# Antibody Fv variants against a bacterial surface layer protein

The target is a bacterial surface layer protein A domain-containing protein.

Target sequence: MKHRFLVTAMASIMLLGGTGAVSAVTAQPVQAISKHSWHWHEVKTTKDVKVYKLRYPLYKAPKFSFWLAKGSYVDVRYFGNNHYYEVRGDLGRGTHIVKGSSTRWFRNA

Starting Fv, numbered sequentially along each chain: VH: QVQLVQSGAEVKKPGSSVKVSCKASGGTFDNTAIHWVRQAPGQGLEWIGRIGTMTGRTNYNQKFKGRATITADKSTSTAYMELSSLRSEDTAVYYCARFGVSIDYDSTYWGQGTLVTVSS VL: QIQLTQSPSSLSASVGDRVTITCSASSSDIEIYWYQQKPGKAPKAWIYYTNKLASGVPSRFSGSGSGTDYTLTISSLQPEDFATYYCQQHEHDPYTFGGGTKVEIK

The predicted pose of the binder on its target:
């Protein structure tokens, strides 16, 4: 990091009168992403789960597509208003979802 | 039909680097993970790592972390694996692969393999 | 990391024999994938999700197991079945393979 940025990072830390700089330098936030993040994040499945494909127009019920095997690494993002996860990975074309808001079928990778 | 076609055999000196390519055809590249697996002569299979072609996210076997670099180019549907600081024990056939995630059908595909020989 | 131990490492058998290959995992609650490999060729998907045959695999092949112990069985060995068979797990990083079982003609 450039000296100006270190002084800016140090100056962001040192803007606390030199007393907070040591504490701020040593206190790194945990970089854990929420299981319900709306950002794409990689997960590992812990159960076999049903995957559905969205149909259009969206008032049509999603159609069952396949069972995703437990132990699979896929990317997910959660849509709280719709109560489903969108799922990506080696799944084929279309928008794939896992229905519901449960976080018990996967863990963050 | 999905095919994974790899670059040709290479002969390298110790301490150098090699970059193997893997071109996907006959299917989608955007919605997959490309894995790299090697096999030393007369030996078993060893996983190196993978790249998610959609996100660009990589995961490595810790054994190769720091020496292996996996990349992907969506515009050419091609993944790459680069191994640096080569040693004689890195002599192996290097495979790219897609591993299926469905219970209802198999979608696993392997490239034909690329022999990398490391010798002085 | 999960270790997979295949047994035997090699075997000799005659056409028509029943052949059983085992794969023991160092951790339970996983699904096992099997690959067939012939000399000079890439591995082929053979059995996926412990007990499901890949496309084009003859019905004389079967997979079974749970917990830590898994098997690939050939009910009546055919000449085209002489190959090396590998088990694999891909539920935990790093992905790991068994050491292989070479099936040879007697």
């Amino acid at each position: 990091m450039k000296h100006r940025f270190l002084v800016t990072a140090m100056a962001s830390i040192m803007l606390l009168g030199g007393t907070g700089a040591v504490s701020a330098v040593t206190a790194q936030p945990v970089q854990a992403i929420s299981k319900h993040s709306w950002h794409w994040h990689e997960v590992k499945t812990t159960k076999d789960v049903k995957v559905y494909k969205l149909r259009y127009p969206l008032y049509k019920a999603p159609k069952f597509s396949f069972w995703l095997a437990k132990g699979s690494y896929v990317d997910v993002r959660y849509f709280g208003n719709n109560h489903y996860y969108e799922v990506r990975g080696d799944l084929g074309r279309g928008t794939h979802i896992v229905k519901g808001s449960s976080t018990r079928w996967f863990r963050n990778a | 039909q999905v095919q994974l076609v790899q670059s040709g055999a290479e002969v390298k000196k110790p301490g150098s680097s090699v970059k193997v390519s893997c071109k996907a055809s006959g299917g989608t590249f955007d919605n997959t993970a490309i894995h790299w697996v090697r096999q030393a002569p007369g030996q078993g299979l060893e996983w190196i790592g993978r790249i998610g072609t959609m996100t660009g996210r990589t995961n490595y076997n810790q054994k190769f972390k720091g020496r292996a670099t996996i990349t992907a180019d969506k515009s050419t549907s091609t993944a790459y694996m680069e191994l640096s600081s080569l040693r004689s024990e890195d002599t192996a056939v290097y495979y790219c692969a897609r591993f299926g995630v469905s219970i209802d059908y198999d979608s696993t595909y392997w490239g034909q393999g690329t022999l990398v020989t490391v010798s002085s | 990391q999960i270790q997979l131990t295949q047994s035997p490492s090699s075997l000799s058998a005659s056409v028509g024999d029943r052949v059983t290959i085992t794969c023991s995992a160092s951790s339970s609650d996983i699904e096992i994938y099997w690959y067939q490999q012939k000399p000079g060729k890439a591995p082929k998907a053979w059995i996926y999700y412990t007990n499901k045959l890949a496309s084009g695999v003859p019905s004389r092949f079967s997979g079974s197991g749970s917990g830590t112990d898994y098997t690939l069985t050939i009910s009546s060995l055919q000449p085209e079945d002489f190959a090396t068979y590998y088990c694999q797990q891909h539920e935990h990083d790093p992905y790991t393979f068994g050491g292989g079982t070479k099936v040879e003609i007697k």

All structures and binding outcomes here are computed predictions, not measurements.

## VH CDR3 and the target strand around Trp67

In which direction do VH Ser102Trp and VL His92Tyr push predicted binding? Downward. In the starting baseline, VH Ser102 rests against target Phe66, and VL His92 hydrogen-bonds to target Lys44. The larger rings may not fit, but this design has no reliable modelled pose to confirm that.

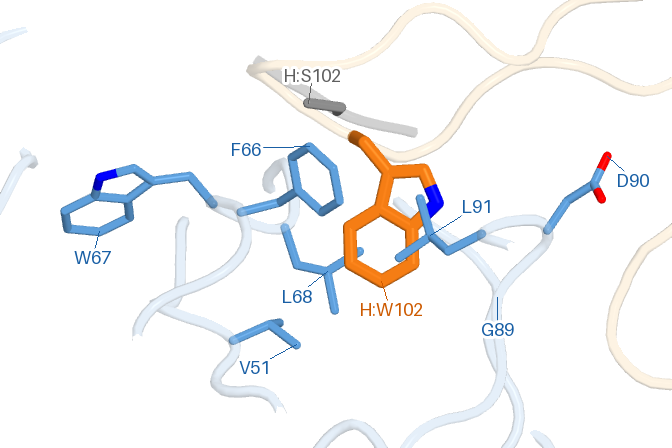
VH Ser102Trp near target Phe66, Trp67 and Leu91, with the old side chain gray, the new one orange and target residues blue. Here and below, any dashes link polar atoms that lie close in one sampled model; a bond that most other predictions lack is treated as absent in the text.

Is predicted binding impaired by VH Ile103Met with VL Tyr33Val? Yes, it is impaired. VH Ile103 nestles against target Asp48, Trp67, Leu68 and Ala69, pairing backbones with Trp67, while VL Tyr33 only grazes target Ala69. The new contacts are uncertain, though flexible methionine may fill this site less well than branched isoleucine.

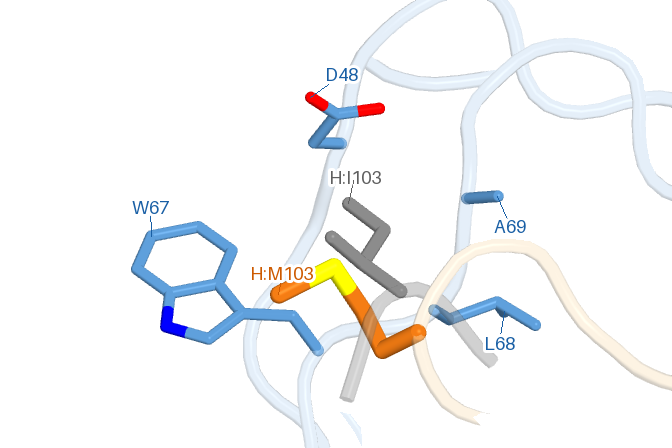
VH Ile103Met, overlaid on the baseline pose, beside target Asp48, Trp67, Leu68 and Ala69.

Assume VH Asp104Ala and VH Tyr105Gln are introduced. Is binding predicted to drop? Yes, so the starting design remains the baseline. VH Asp104 hydrogen-bonds to the backbone of target Trp67, and VH Tyr105 lies against target Phe66. No dependable pose emerges, but losing either the carboxylate or the aromatic ring could explain the decline.

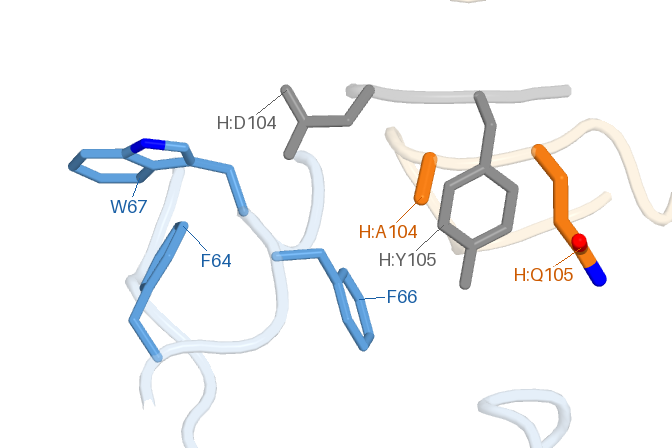
VH Asp104Ala and Tyr105Gln near target Phe64, Phe66 and Trp67.

## The CDR1 loops and target Asp90 and Lys70

Do VH Thr32Asn and VL Asp29Asn give better predicted affinity than the baseline has? Yes, and both carry forward. VH Thr32 leans on target Asp90, whereas asparagine only brushes that area. Target Lys70 loses its salt bridge with VL Asp29 and gains one with VL Glu91, while VH Arg98 loses its bridge to target Asp90. These contacts do not explain the improvement.

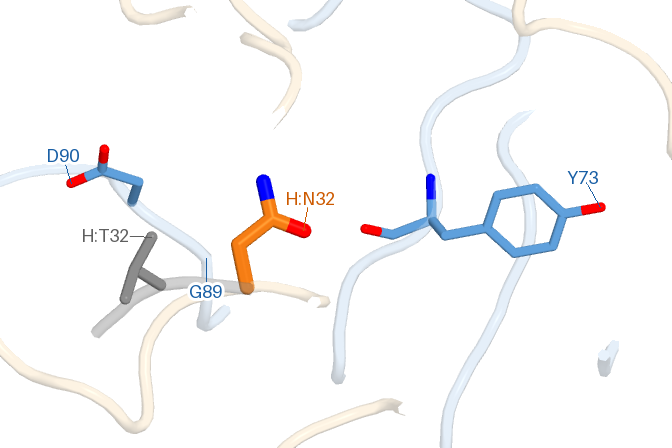
VH Thr32Asn near target Tyr73, Gly89 and Asp90.

Do VH Asn31Leu and VL Asn29Asp make the modelled association less stable? No, it becomes more stable, making this the baseline. VH Leu31 gives up asparagine's backbone hydrogen bonds to target Gly89 and Asp90 and packs against target Arg88 and Asp90. The restored VL Asp29 bridges to target Lys70 in place of VL Glu31 and Glu91, and VH Met54 and Thr55 reach target Trp40. Either the new packing or the rearranged charge pairing may help.

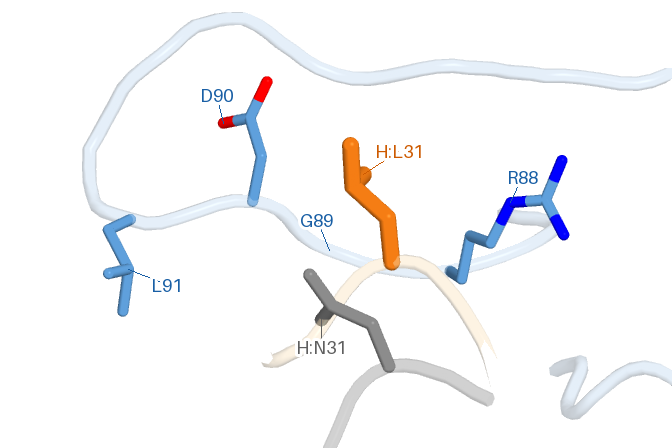
VH Asn31Leu beside target Arg88, Gly89 and Asp90.

In which direction do VH Asp30Ser and VL Glu91His push predicted binding? Sharply downward, so neither stays. VH Asp30 skims target residues 88–91, whereas serine makes no lasting contact. VL His91 keeps the backbone hydrogen bond to target Lys44, but VH Met54 and Thr55 leave target Trp40. Removing acids near target Arg88 and Lys70 plausibly weakens electrostatic attraction.

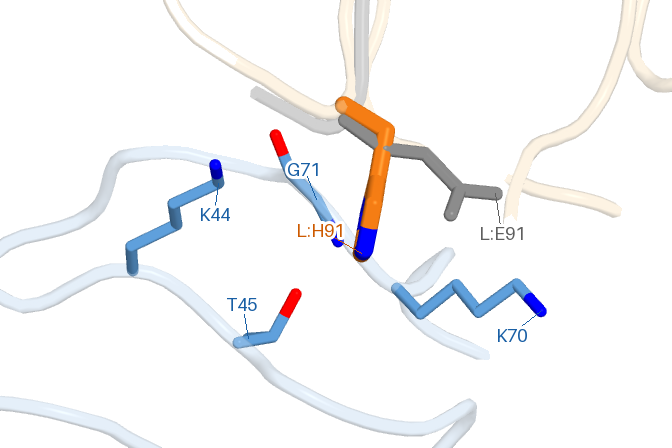
VL Glu91His near target Lys44, Lys70 and Gly71.

## The VH loops across target Glu42, Phe66 and residues 88–91

Is predicted binding impaired by VH Ser102Arg with VL Asp93Leu? Not at all; it is enhanced, and this design becomes the baseline. Like serine, VH Arg102 contacts target Phe66, but its long side chain also hydrogen-bonds to the backbone of target Leu91. VL Leu93 touches target Tyr73 more lightly than aspartate does. The pose also shifts, bringing VH Asn32 against target Tyr73 and Val74, so the gain cannot be assigned to one contact.

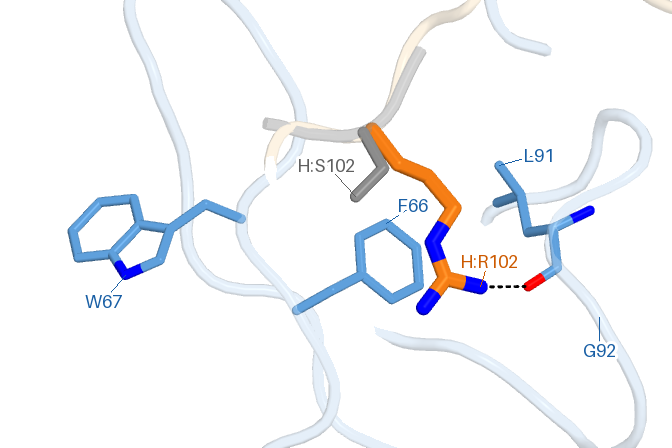
VH Ser102Arg near target Phe66, Trp67 and Leu91.

Suppose VH Asp30Asn and VH Arg102Gly are introduced. Is binding predicted to drop? Yes, steeply, and the baseline stands. Although close to the like-charged target Asp75, VH Asp30 sits against target Arg88 and Gly89 and pairs backbones with target Asp90. Asparagine may forfeit attraction to that arginine, while glycine has no side chain to reach target Phe66 or Leu91. Without a trustworthy pose, both explanations remain tentative.

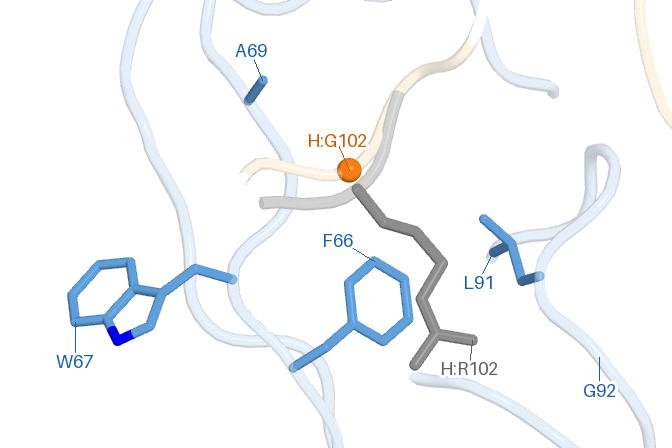
VH Arg102Gly near target Phe66, Trp67 and Leu91.

Do VH Gly52Glu and VH Arg98Gly give better predicted affinity than the baseline has? No, far poorer, and both are dropped. VH Gly52 lies just within reach of target Glu42, so glutamate could bring crowding and repulsion. Removing VH Arg98 sacrifices a salt bridge to target Asp90 and a hydrogen bond to the backbone of target Gly89. The new design cannot be placed reliably.

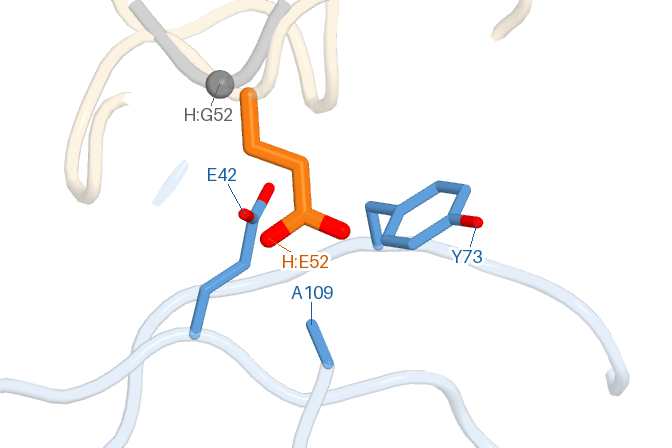
VH Gly52Glu, overlaid on the baseline pose, near target Glu42, Tyr73 and Ala109.

Do VH Thr55Ser, VH Arg102Gly, VL Asp29Asn and VL His90Ser make the modelled association less stable? Yes, much less, so none stays. VH Ser55 keeps threonine's hydrogen bond to target Glu42 but loses its packing. VH Gly102 loses the bond to target Leu91 and only grazes target Phe66. Both VL positions retain their contacts, which suggests, without proving, that the trimmed VH side chains matter more.

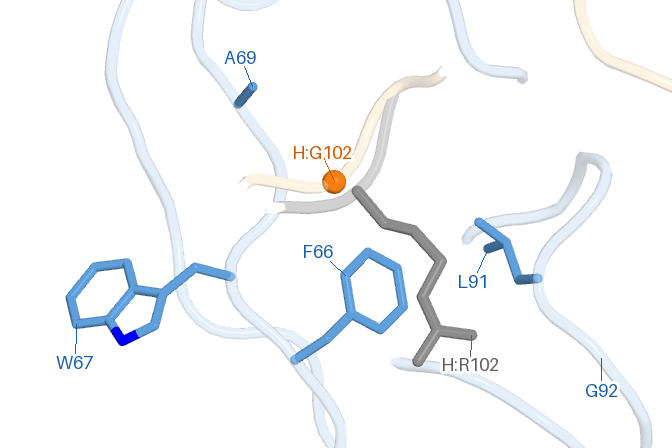
VH Arg102Gly beside target Phe66, Ala69 and Leu91.

In which direction do VH Asp30Asn, VH Gly52Asn, VH Val101Pro and VL Glu91Asp push predicted binding? Far downward, leaving the baseline unchanged. VH Asn52 gains hydrogen bonds to target Glu42 and Asp75, but VH Asn30 loses steady contact. VH Pro101 keeps valine's backbone bond to target Ala69 while trading packing on target Ser72 for Asp90. The shorter VL Asp91 lacks glutamate's salt bridge to target Lys70. The losses apparently outweigh the new bonds.

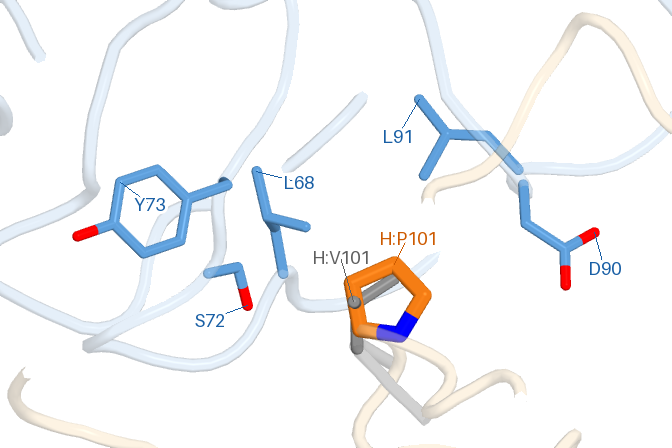
VH Val101Pro near target Leu68, Ser72 and Asp90.

Is predicted binding impaired by VH Asp30Thr with VH Val101Pro? Yes, severely, and neither is kept. VH Thr30 loses aspartate's hold on target Arg88 and Asp90, merely brushing target Gly89. VH Pro101 still meets target Leu68 and Ala69, but VH Asn32 no longer packs against target Tyr73 and Val74. Either change may disturb how the neighboring loops sit.

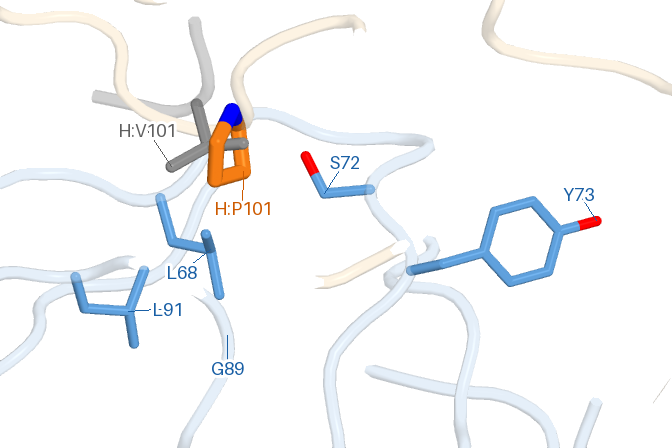
VH Val101Pro beside target Leu68, Ser72 and Tyr73.

## VH CDR2 and the CDR3 loops

Assume VH Arg57Asn, VH Arg102Ser, VH Ser107Arg and VL Tyr95Phe are introduced. Is binding predicted to drop? No, it is predicted to rise, and all four enter the baseline. VH Arg107 forms a salt bridge with target Asp90, where serine has no steady contact. VH Asn57 hydrogen-bonds to target Glu42, replacing arginine's contacts with target Ala109. VH Ser102 gives up target Leu91 but keeps Phe66, and VH Asp104 and Tyr105 regain contacts along that strand. VL Phe95, like tyrosine, makes only glancing contact. The new charge pair is a plausible contributor, though it is not tested alone.

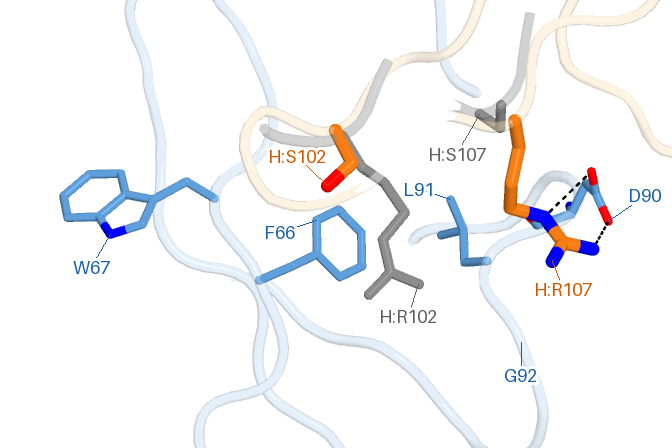
VH Arg102Ser and Ser107Arg near target Phe66, Asp90 and Leu91.

Do VH Thr55Val and VH Asp104Ala give better predicted affinity than the baseline has? No, far poorer, so both are discarded. Valine resembles VH Thr55 in shape but lacks the hydroxyl that bonds to target Glu42. Alanine likewise cannot reproduce the bond from VH Asp104 to the backbone of target Trp67. These polar groups probably matter, although the resulting pose is too uncertain to inspect.

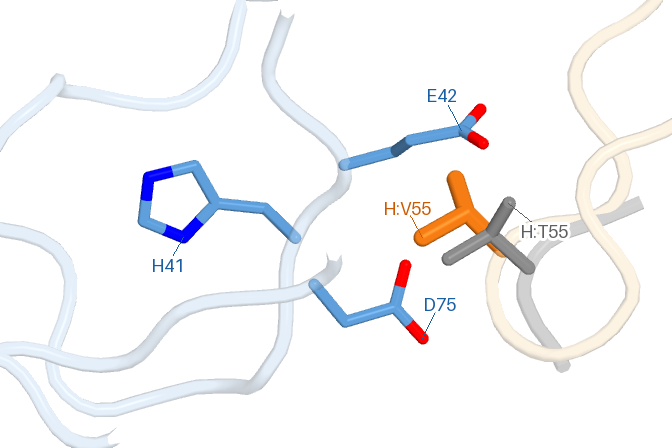
VH Thr55Val, overlaid on the baseline pose, near target His41, Glu42 and Asp75.

Do VH Val101Pro and VL His92Tyr make the modelled association less stable? Yes, much less, and the baseline holds. VH Pro101 replaces valine's packing against target Ser72 with a backbone hydrogen bond. VL Tyr92 exchanges histidine's faint contact with target Lys44 for a hydrogen bond to target Lys70, which loses its bond to VL Asp29. These exchanges hardly explain so large a decline; proline may strain the loop.

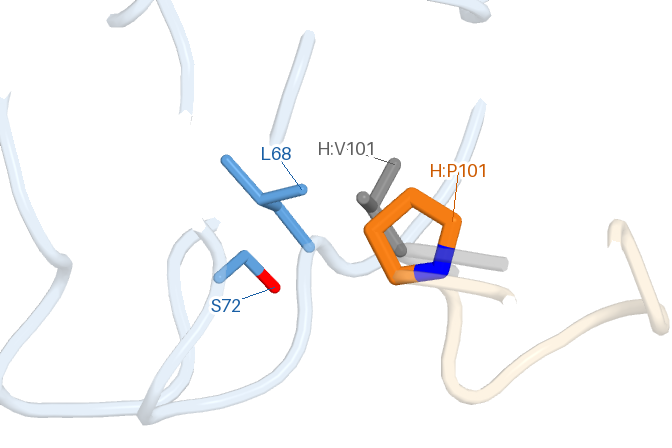
VH Val101Pro near target Leu68 and Ser72, with the baseline binder overlaid on the new pose.

## The whole interface

The best design carries VH Asn31Leu, Thr32Asn, Arg57Asn and Ser107Arg, plus VL Asp93Leu and Tyr95Phe. It is predicted to bind far better than the start, and its interface is modelled with confidence.

Final sequence: VH: QVQLVQSGAEVKKPGSSVKVSCKASGGTFDLNAIHWVRQAPGQGLEWIGRIGTMTGNTNYNQKFKGRATITADKSTSTAYMELSSLRSEDTAVYYCARFGVSIDYDRTYWGQGTLVTVSS VL: QIQLTQSPSSLSASVGDRVTITCSASSSDIEIYWYQQKPGKAPKAWIYYTNKLASGVPSRFSGSGSGTDYTLTISSLQPEDFATYYCQQHEHLPFTFGGGTKVEIK

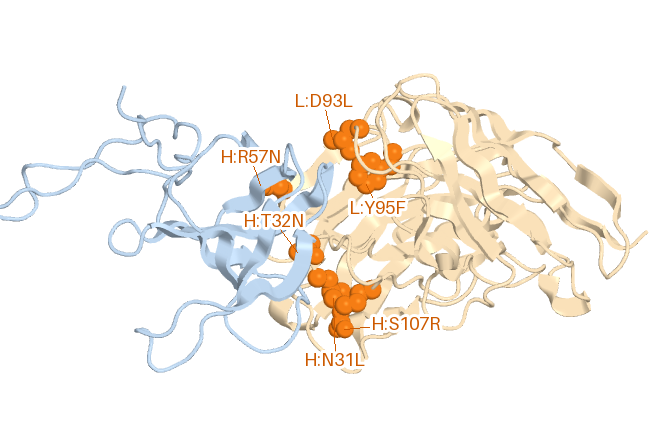
The final complex, with the target pale blue, the binder pale orange and side chains that differ from the start as orange spheres.

The predictions favor a VH CDR3 that follows target residues 66–69. Branched, hydrophobic VH Val101 and Ile103 supply packing and backbone pairing, VH Asp104 accepts a hydrogen bond, and aromatic VH Tyr105 meets target Phe66. Serine and arginine both appear workable at VH 102.

Around this core, they favor complementary charges and polar groups: VH Arg98 and Arg107 for target Asp90, VH Asp30 for target Arg88, and VL Glu91 for target Lys70. Target Glu42 takes a salt bridge from VH Arg50 and hydrogen bonds from VH Thr55 and Asn57.

They disfavor proline at VH 101, glycine or tryptophan at VH 102, enlarging VH Gly52, and replacing VH Asp30, Thr55, Arg98, Ile103 or Asp104, or VL Glu91 or His92. Because every design combines changes, these preferences are inferred from patterns rather than isolated effects.